# Tuning a minibinder against a bacterial metallophosphoesterase

The target is a metallophosphoesterase from Enterobacteriaceae, possibly a single domain of the full protein. The binding site is a stretch of short helices and their connecting loops.

Target sequence: MMAPTIYHRIDGTKYRNIWVVGDLHGCYTRLMSELHRVDFDPAQDLLISVGDLIDRGTENVKCLELLQMPWFRAVMGNHERLMIDALSPDGNVNNWLMNGGQWFFMLDADQEILARALVELVRRLPYIIELNTGQETIVIAHADYPDNEYQFGKEVPLFNVVWARERISDSMDDIGGEISGADRFIFDHTPVKSPKRGARRIRKKSYAKVFRASVRAETSRLPVCGSAARRNRRLG

Starting binder, 78 residues: MSEEQRLQRRFRQEVEDFKEKFRRKEARLLRELFRAVIRGDDEGAERVDRQIDELERRHRRVLQRIISEYRRDMRRLQ

Computed backbone of the complex, before any changes:
Amino acid sequence: MMAPTIYHRIDGTKYRNIWVVGDLHGCYTRLMSELHRVDFDPAQDLLISVGDLIDRGTENVKCLELLQMPWFRAVMGNHERLMIDALSPDGNVNNWLMNGGQWFFMLDADQEILARALVELVRRLPYIIELNTGQETIVIAHADYPDNEYQFGKEVPLFNVVWARERISDSMDDIGGEISGADRFIFDHTPVKSPKRGARRIRKKSYAKVFRASVRAETSRLPVCGSAARRNRRLG
Amino acid sequence: MSEEQRLQRRFRQEVEDFKEKFRRKEARLLRELFRAVIRGDDEGAERVDRQIDELERRHRRVLQRIISEYRRDMRRLQ
């Protein structure tokens, strides 16, 4: 009942298309619109979220309800960790409030009961999904895999899996380069960027961006669109 | 116990206490609405419905204030 699974394997050969979605942040209606646009079929397709289902947007409980759907899988994001901590007896509520968690405290009684039940599903989210498509092995995590060699079940710093900053800006020598042990790695919080001119454009964040990670060859001839981040490995 | 921990416990208690008060008031108004409907008192039903709407708006405002005050107090500790 309370045994968290850090790594989770998915047999992707069972699905027609496997889609990945970036941060949701309570934008359920936008997600449904994106799924409609790509002709997502919940009977044949799978959607994998990189986490951050909640906070900031207005449909937070609806986004948590996705965890009940057989066509939806997710990894633990940093906003889920903030919520879990804040709801613990001595957890830090202020950290969550600073990151958009006030929606929870505004819920009416029925919604709060539902949300608390859904939080139990959140506690069981894996940090890392290994997706096997029959053609390649794809590793999905919220922010990073903090090791230069991926291996299913390998113990890694979970803080870095979820928060990311330390892989990109940390002083760890060789961590931050390519990662061996899988064909692709998909993270949502990757880049850094040069500070942009587009500081103004930061408000136009597009939550619920959906892209196809895999298509079953006999089902379709459509080209597979690239993911946001790829780290190929040379196996020597 | 640190001042940070005291503020947080007060916040949790204040939210819980207020939500309980709101539930009691809402239940009373819902019973009044039901009675007005059964009597066929359309004007009374409309009046109670407006009271429920106002209660819901006040509930939102009070919770927002409780949250804002807690965040302000936490900032002052830093």
């Amino acid at each position: 009942m309370m045994a968290p699974t850090i790594y989770h394997r998915i047999d992707g050969t069972k699905y027609r298309n496997i889609w990945v979605v970036g941060d949701l942040h309570g934008c359920y209606t936008r997600l449904m619109s994106e799924l409609h646009r790509v002709d997502f079929d919940p009977a044949q397709d799978l959607l994998i979220s990189v986490g951050d289902l909640i906070d900031r947007g207005t449909e937070n409980v609806k986004c948590l309800e996705l965890l009940q759907m057989p066509w939806f899988r997710a990894v633990m994001g940093n906003h889920e960790r903030l919520m879990i901590d804040a709801l613990s007896p001595d957890g830090n509520v202020n950290n969550w409030l600073m990151n958009g968690g006030q929606w929870f405290f505004m819920l009416d009684a029925d919604q709060e009961i539902l949300a608390r039940a859904l939080v139990e599903l959140v506690r069981r989210l894996p940090y890392i999904i290994e997706l096997n498509t029959g053609q390649e092995t794809i590793v999905i995590a919220h922010a990073d895999y903090p090791d230069n060699e991926y291996q299913f079940g390998k113990e890694v710093p979970l803080f870095n899996v979820v928060w990311a900053r330390e892989r990109i800006s940390d002083s760890m020598d060789d961590i931050g380069g390519e990662i061996s042990g899988a064909d692709r790695f998909i993270f949502d919080h990757t880049p850094v960027k040069s500070p942009k001119r587009g500081a103004r454009r930061i408000r136009k964040k597009s939550y619920a961006k959906v892209f196809r990670a895999s298509v079953r060859a006999e089902t379709s001839r459509l080209p597979v669109c690239g993911s946001a981040a790829r780290r190929n490995r040379r196996l020597g | 116990m640190s001042e940070e921990q005291r503020l947080q416990r007060r916040f949790r208690q204040e939210v819980e206490d207020f939500k309980e008060k709101f539930r009691r008031k809402e239940a009373r108004l819902l019973r009044e609405l039901f009675r007005a409907v059964i009597r066929g008192d359309d004007e009374g039903a409309e009046r109670v419905d407006r009271q429920i709407d106002e209660l819901e708006r006040r509930h939102r405002r009070v919770l927002q204030r409780i949250i804002s005050e807690y965040r302000r107090d936490m900032r002052r500790l830093q």

The binder lays two helices across target residues A86 to E112. All structures and changes in binding here come from computation, not experiment. Each mutant is built on, and compared with, the current lead, initially the starting binder. Substitutions always refer to the binder.

## 1. K19R/R72A

Binder K19 hydrogen-bonds to the backbone of target F105 and L107 and forms a salt bridge with E112, while R72 has no stable contact. Is K19R/R72A likely to make the binder stickier?

No, likely far less sticky, with no reliable placement on the target. Arginine's broader tip may fit K19's niche poorly, though R72A could contribute.

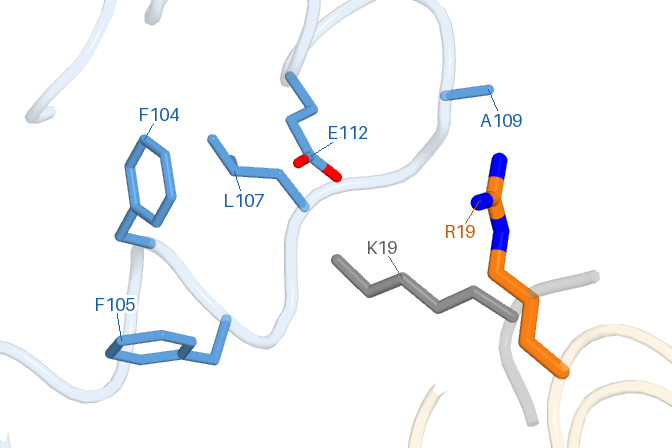
K19R overlaid on the earlier pose near target F105, L107 and E112, with the old side chain gray, the new one orange and target residues blue. These views use one predicted model apiece and draw its polar contacts as dashes; the text goes by what most predictions agree on, which may be fewer bonds.

## 2. Q8A/F11K

Binder Q8 hydrogen-bonds to the backbone of target G91 and V93 and rests against V93, while F11 contacts V93 and F105. Which binds more strongly, Q8A/F11K or the current lead?

The lead, by a wide predicted margin. The mutant has no dependable pose. Alanine cannot make glutamine's side-chain hydrogen bonds, and lysine brings charge to a greasy patch, so either could be responsible.

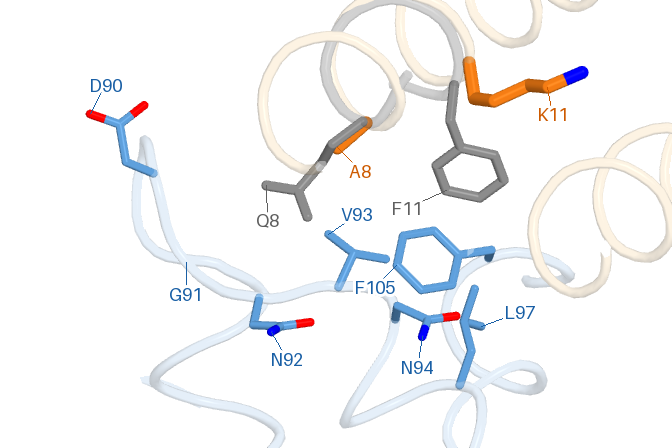
Q8A/F11K overlaid on the earlier pose near target G91, V93 and F105.

## 3. R9K/R60M

Binder R9 forms a salt bridge with target D90, and R60 leans on M106. Does R9K/R60M raise, lower or preserve binding?

It sharply lowers predicted binding, leaving the pose uncertain. The shorter lysine may miss D90, but its effect cannot be separated from that of R60M.

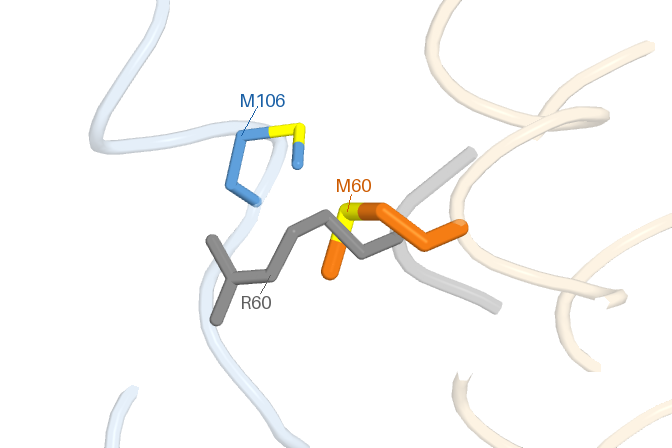
R60M overlaid on the earlier pose beside target M106.

## 4. F11D

The ring of binder F11 lies against target V93 and F105. Which way does F11D move binding, if at all?

Far down, in the prediction, and no convincing pose remains. A small, charged aspartate is probably a poor partner for these hydrophobic side chains.

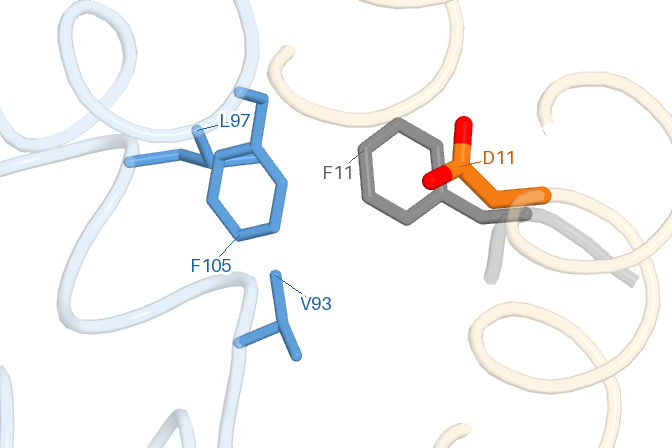
F11D overlaid on the earlier pose near target V93, L97 and F105.

## 5. R35E/Q64G

Binder R35 makes no lasting target contact, and Q64 touches target M106. What does R35E/Q64G do to affinity?

Predicted affinity falls steeply, with no trustworthy pose. Glycine removes a packing side chain and may loosen the second helix, although the charge reversal could also matter.

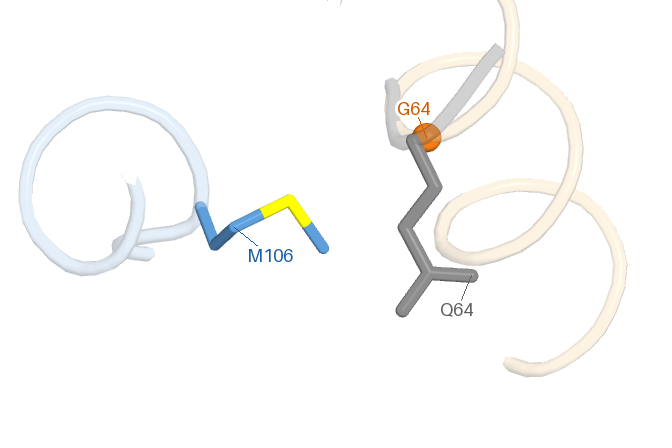
Q64G overlaid on the earlier pose beside target M106.

## 6. R9Y/R60V

Binder R9 pairs with target D90, and R60 lies along M106. Is R9Y/R60V affinity-enhancing, affinity-reducing or neutral?

It is predicted to be strongly affinity-reducing, and its placement is unresolved. Tyrosine cannot form the salt bridge, while valine is short and less suited to helices. Either might explain the loss.

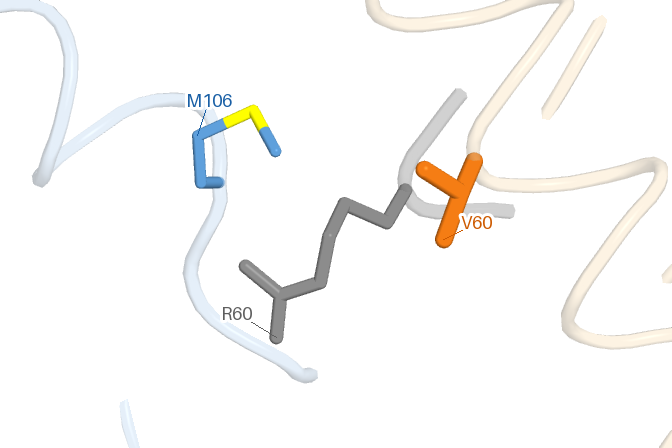
R60V overlaid on the earlier pose beside target M106.

## 7. I67W

Binder I67 nestles among target L97, Q102 and M106. Is I67W likely to make the binder stickier?

No, likely much less sticky, with no credible pose. Tryptophan is hydrophobic too, but probably too bulky for this space.

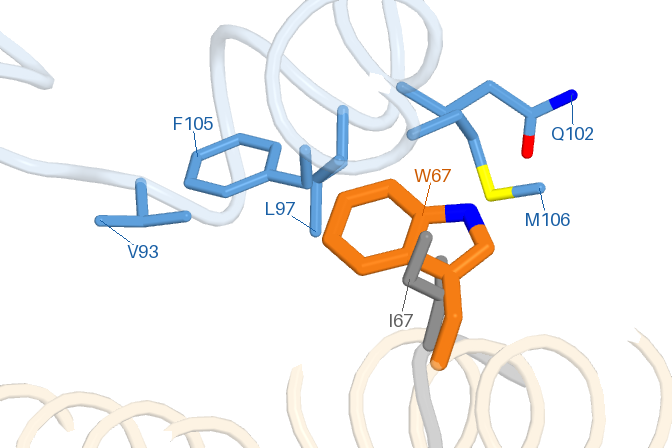
I67W overlaid on the earlier pose among target L97, Q102 and M106.

## 8. Q8E

Binder Q8 hydrogen-bonds to the backbone of target G91 and V93. How does Q8E rank against the current lead?

The lead appears stronger, and the mutant's pose is uncertain. Glutamate has a similar shape but cannot donate hydrogen bonds, and its charge may be unwelcome near target D90.

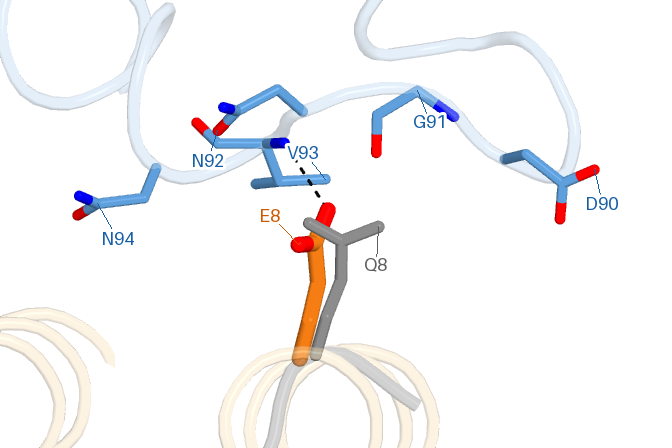
Q8E near target D90, G91 and V93.

## 9. Y70F/R71M

Binder Y70 contacts target V93, N94 and L97, and R71 touches L97. Does Y70F/R71M raise, lower or preserve binding?

It greatly raises predicted binding and becomes the current lead. F70 retains N94 and L97, while M71 reaches both L97 and M98. Binder F11 gains contact with L97 and R12 with V93, although Q8 loses its G91 bond and V93 packing. Shedding a hydroxyl and a charge probably suits this hydrophobic patch, but neither substitution can take sole credit.

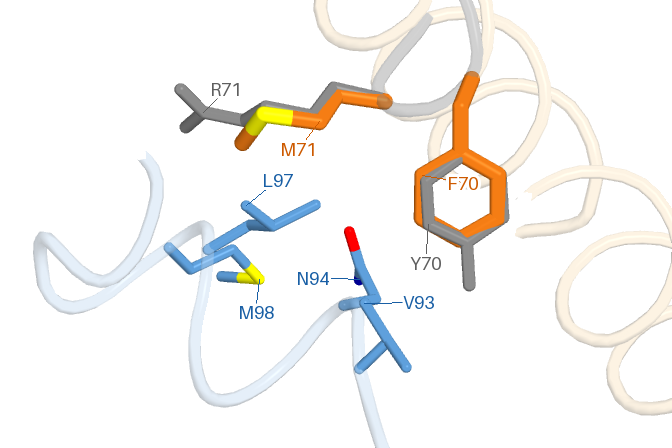
Y70F/R71M against target V93, N94, L97 and M98.

## 10. R12E/L63K

Binder R12 hydrogen-bonds to the backbone of target A86 and G91 and touches V93, while L63 rests on M106. Where does R12E/L63K take binding?

Predicted binding drops. E12 only grazes V93, while K63 keeps M106 and bonds to the L107 backbone. Binder Q8 recovers its contacts, but F11 loses L97, K19 loses both backbone bonds, and E16 sits near the like-charged target E112. These shifts may explain the drop, whichever substitution causes them.

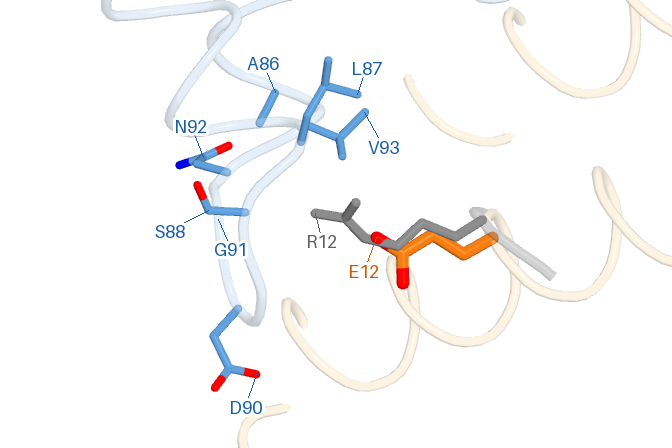
R12E near target A86, D90, G91 and V93.

## 11. R9K/K19R

Binder R9 pairs with target D90, while K19 engages E112 and the F105 and L107 backbone. What does R9K/K19R do to affinity?

It greatly reduces predicted affinity. K9 has no stable contact. R19 keeps the E112 salt bridge and packs against F105 and E112, but bonds to the backbone of F104 and F105, losing L107. Preserving charge seems insufficient, perhaps because reach and geometry matter at one or both positions.

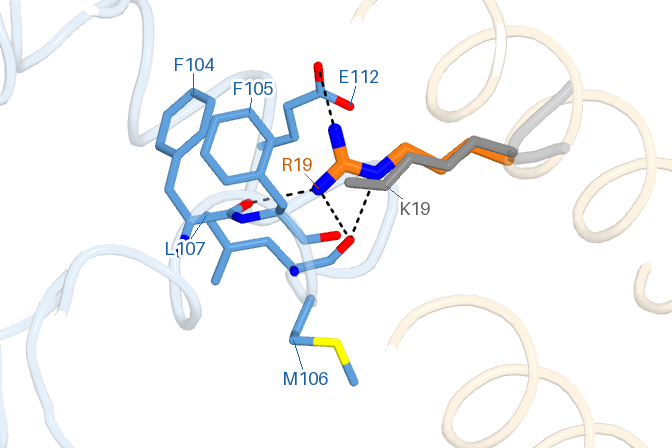
K19R near target F104, F105, L107 and E112.

## 12. R12L

Binder R12 touches target V93 and bonds to the A86 and G91 backbone. Does R12L enhance affinity, reduce it or leave it alone?

It is predicted to enhance affinity, and joins Y70F/R71M in the current lead. L12 merely brushes V93 and F105, but binder Q8 regains its G91 bond and V93 packing. Q8 also recovers in the R12E mutant, so that alone is an incomplete explanation. An uncharged, helix-friendly residue may simply sit better here.

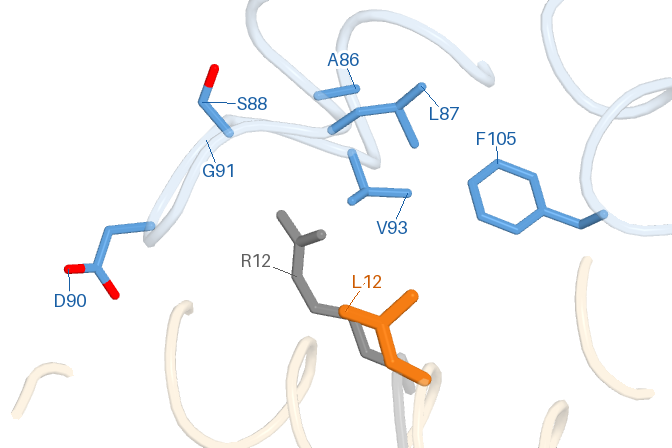
R12L near target G91, V93 and F105.

## 13. Q8L/L63A

Binder Q8 bonds to the backbone of target G91 and V93, and L63 contacts M106. Is Q8L/L63A likely to be stickier?

No, likely far less sticky, without a reliable pose. Leucine cannot supply glutamine's hydrogen bonds, a plausible cause given Q8E, though L63A may contribute.

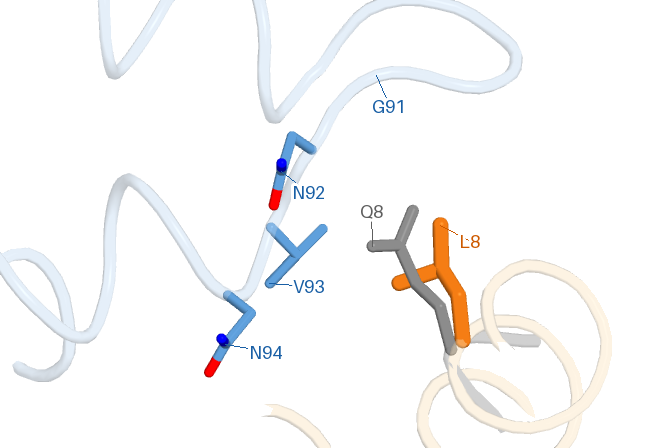
Q8L overlaid on the earlier pose near target G91 and V93.

## 14. M74V

Binder M74 rests against target N94. Which binds more strongly, M74V or the current lead?

Neither: they look about equivalent in the prediction, so the lead stays. V74 still touches N94, and binder L12 settles against F105. Methionine's length seems unnecessary.

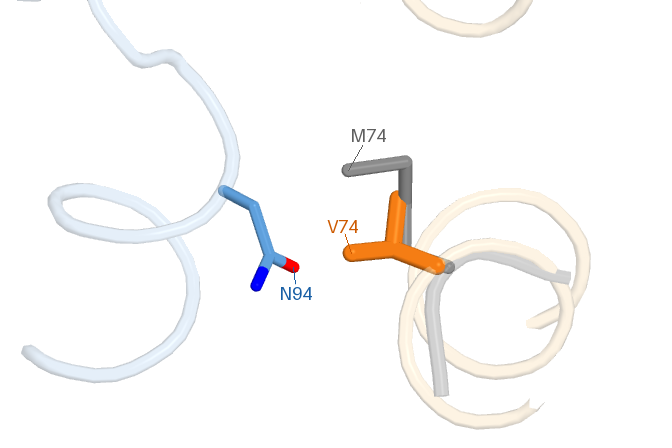
M74V beside target N94, with the old binder overlaid on the new pose.

## 15. K19M/Q64V

Binder K19 engages target E112 and the F105 and L107 backbone, while Q64 touches M106. Does K19M/Q64V raise, lower or preserve binding?

It lowers predicted binding drastically, and no clear pose emerges. Methionine lacks the charged tip behind K19's bonds, and valine may strain the second helix. Their shares are unknown.

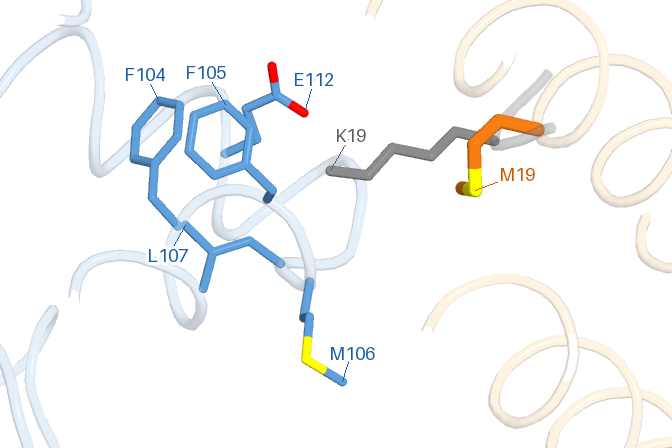
K19M overlaid on the earlier pose near target F105, L107 and E112.

## 16. L63S/M74V

Binder L63 contacts target M106, and M74 contacts N94. Which way does L63S/M74V shift binding, if at all?

Predicted binding is roughly preserved, and the lead stays. Both new residues keep those partners. Binder L12 and I67 gain packing with F105, while F11 loses L97 and K19 loses its F105 bond. Position 63 apparently tolerates a small side chain, pointing toward Q8L as the problem in Q8L/L63A.

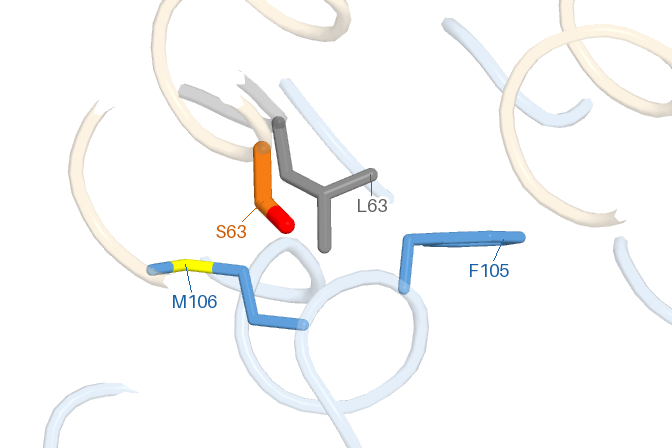
L63S near target F105 and M106.

## 17. F18R/M74V

Binder F18 has no persistent target contact, and M74 touches target N94. What does F18R/M74V do to affinity?

It raises predicted affinity and becomes the current lead. V74 keeps N94, R18 makes no stable contact, and binder E4 gains a hydrogen bond to target N92. Since M74V alone looks neutral, F18R probably drives the gain, though indirectly, as it has no contacts to explain it.

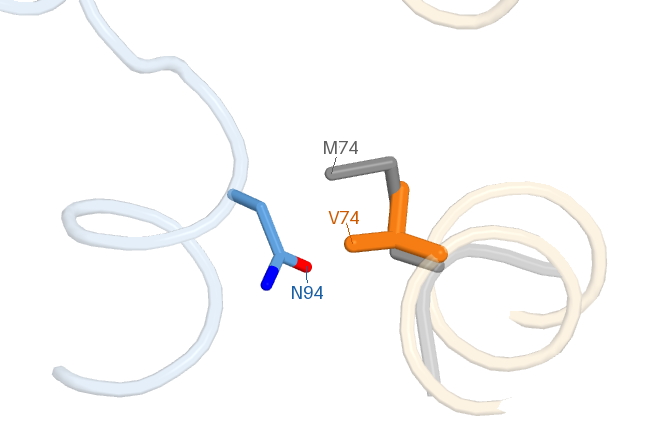
M74V beside target N94.

## What this target wants from a binder

The best design carries R12L/F18R/Y70F/R71M/M74V and is predicted to bind far better than the starting binder, with a confidently modelled interface.

Final sequence: MSEEQRLQRRFLQEVEDRKEKFRRKEARLLRELFRAVIRGDDEGAERVDRQIDELERRHRRVLQRIISEFMRDVRRLQ

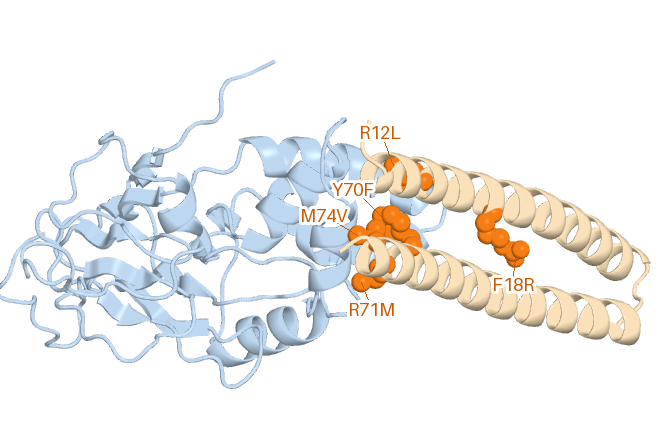
The final complex, with the target pale blue, the binder pale orange and the changed side chains as orange spheres.

The predictions favor hydrophobic coverage of target V93, L97, M98, F105 and M106. The binder supplies this with a ring at F11, a moderately sized I67, and the nonpolar pair F70 and M71. Leucine is preferred to arginine at binder position 12, and arginine seems helpful at 18, while 63 and 74 accept smaller residues.

Around this core, the predictions favor keeping binder Q8 for the target's G91 and V93 backbone, and K19 for E112 and the F105 and L107 backbone. Binder R9, R60 and Q64 are also safest retained, although they, like K19, are only tested in pairs. Avoid charge at binder positions 8 and 11, extra bulk at 67, and the assumption that lysine and arginine are interchangeable.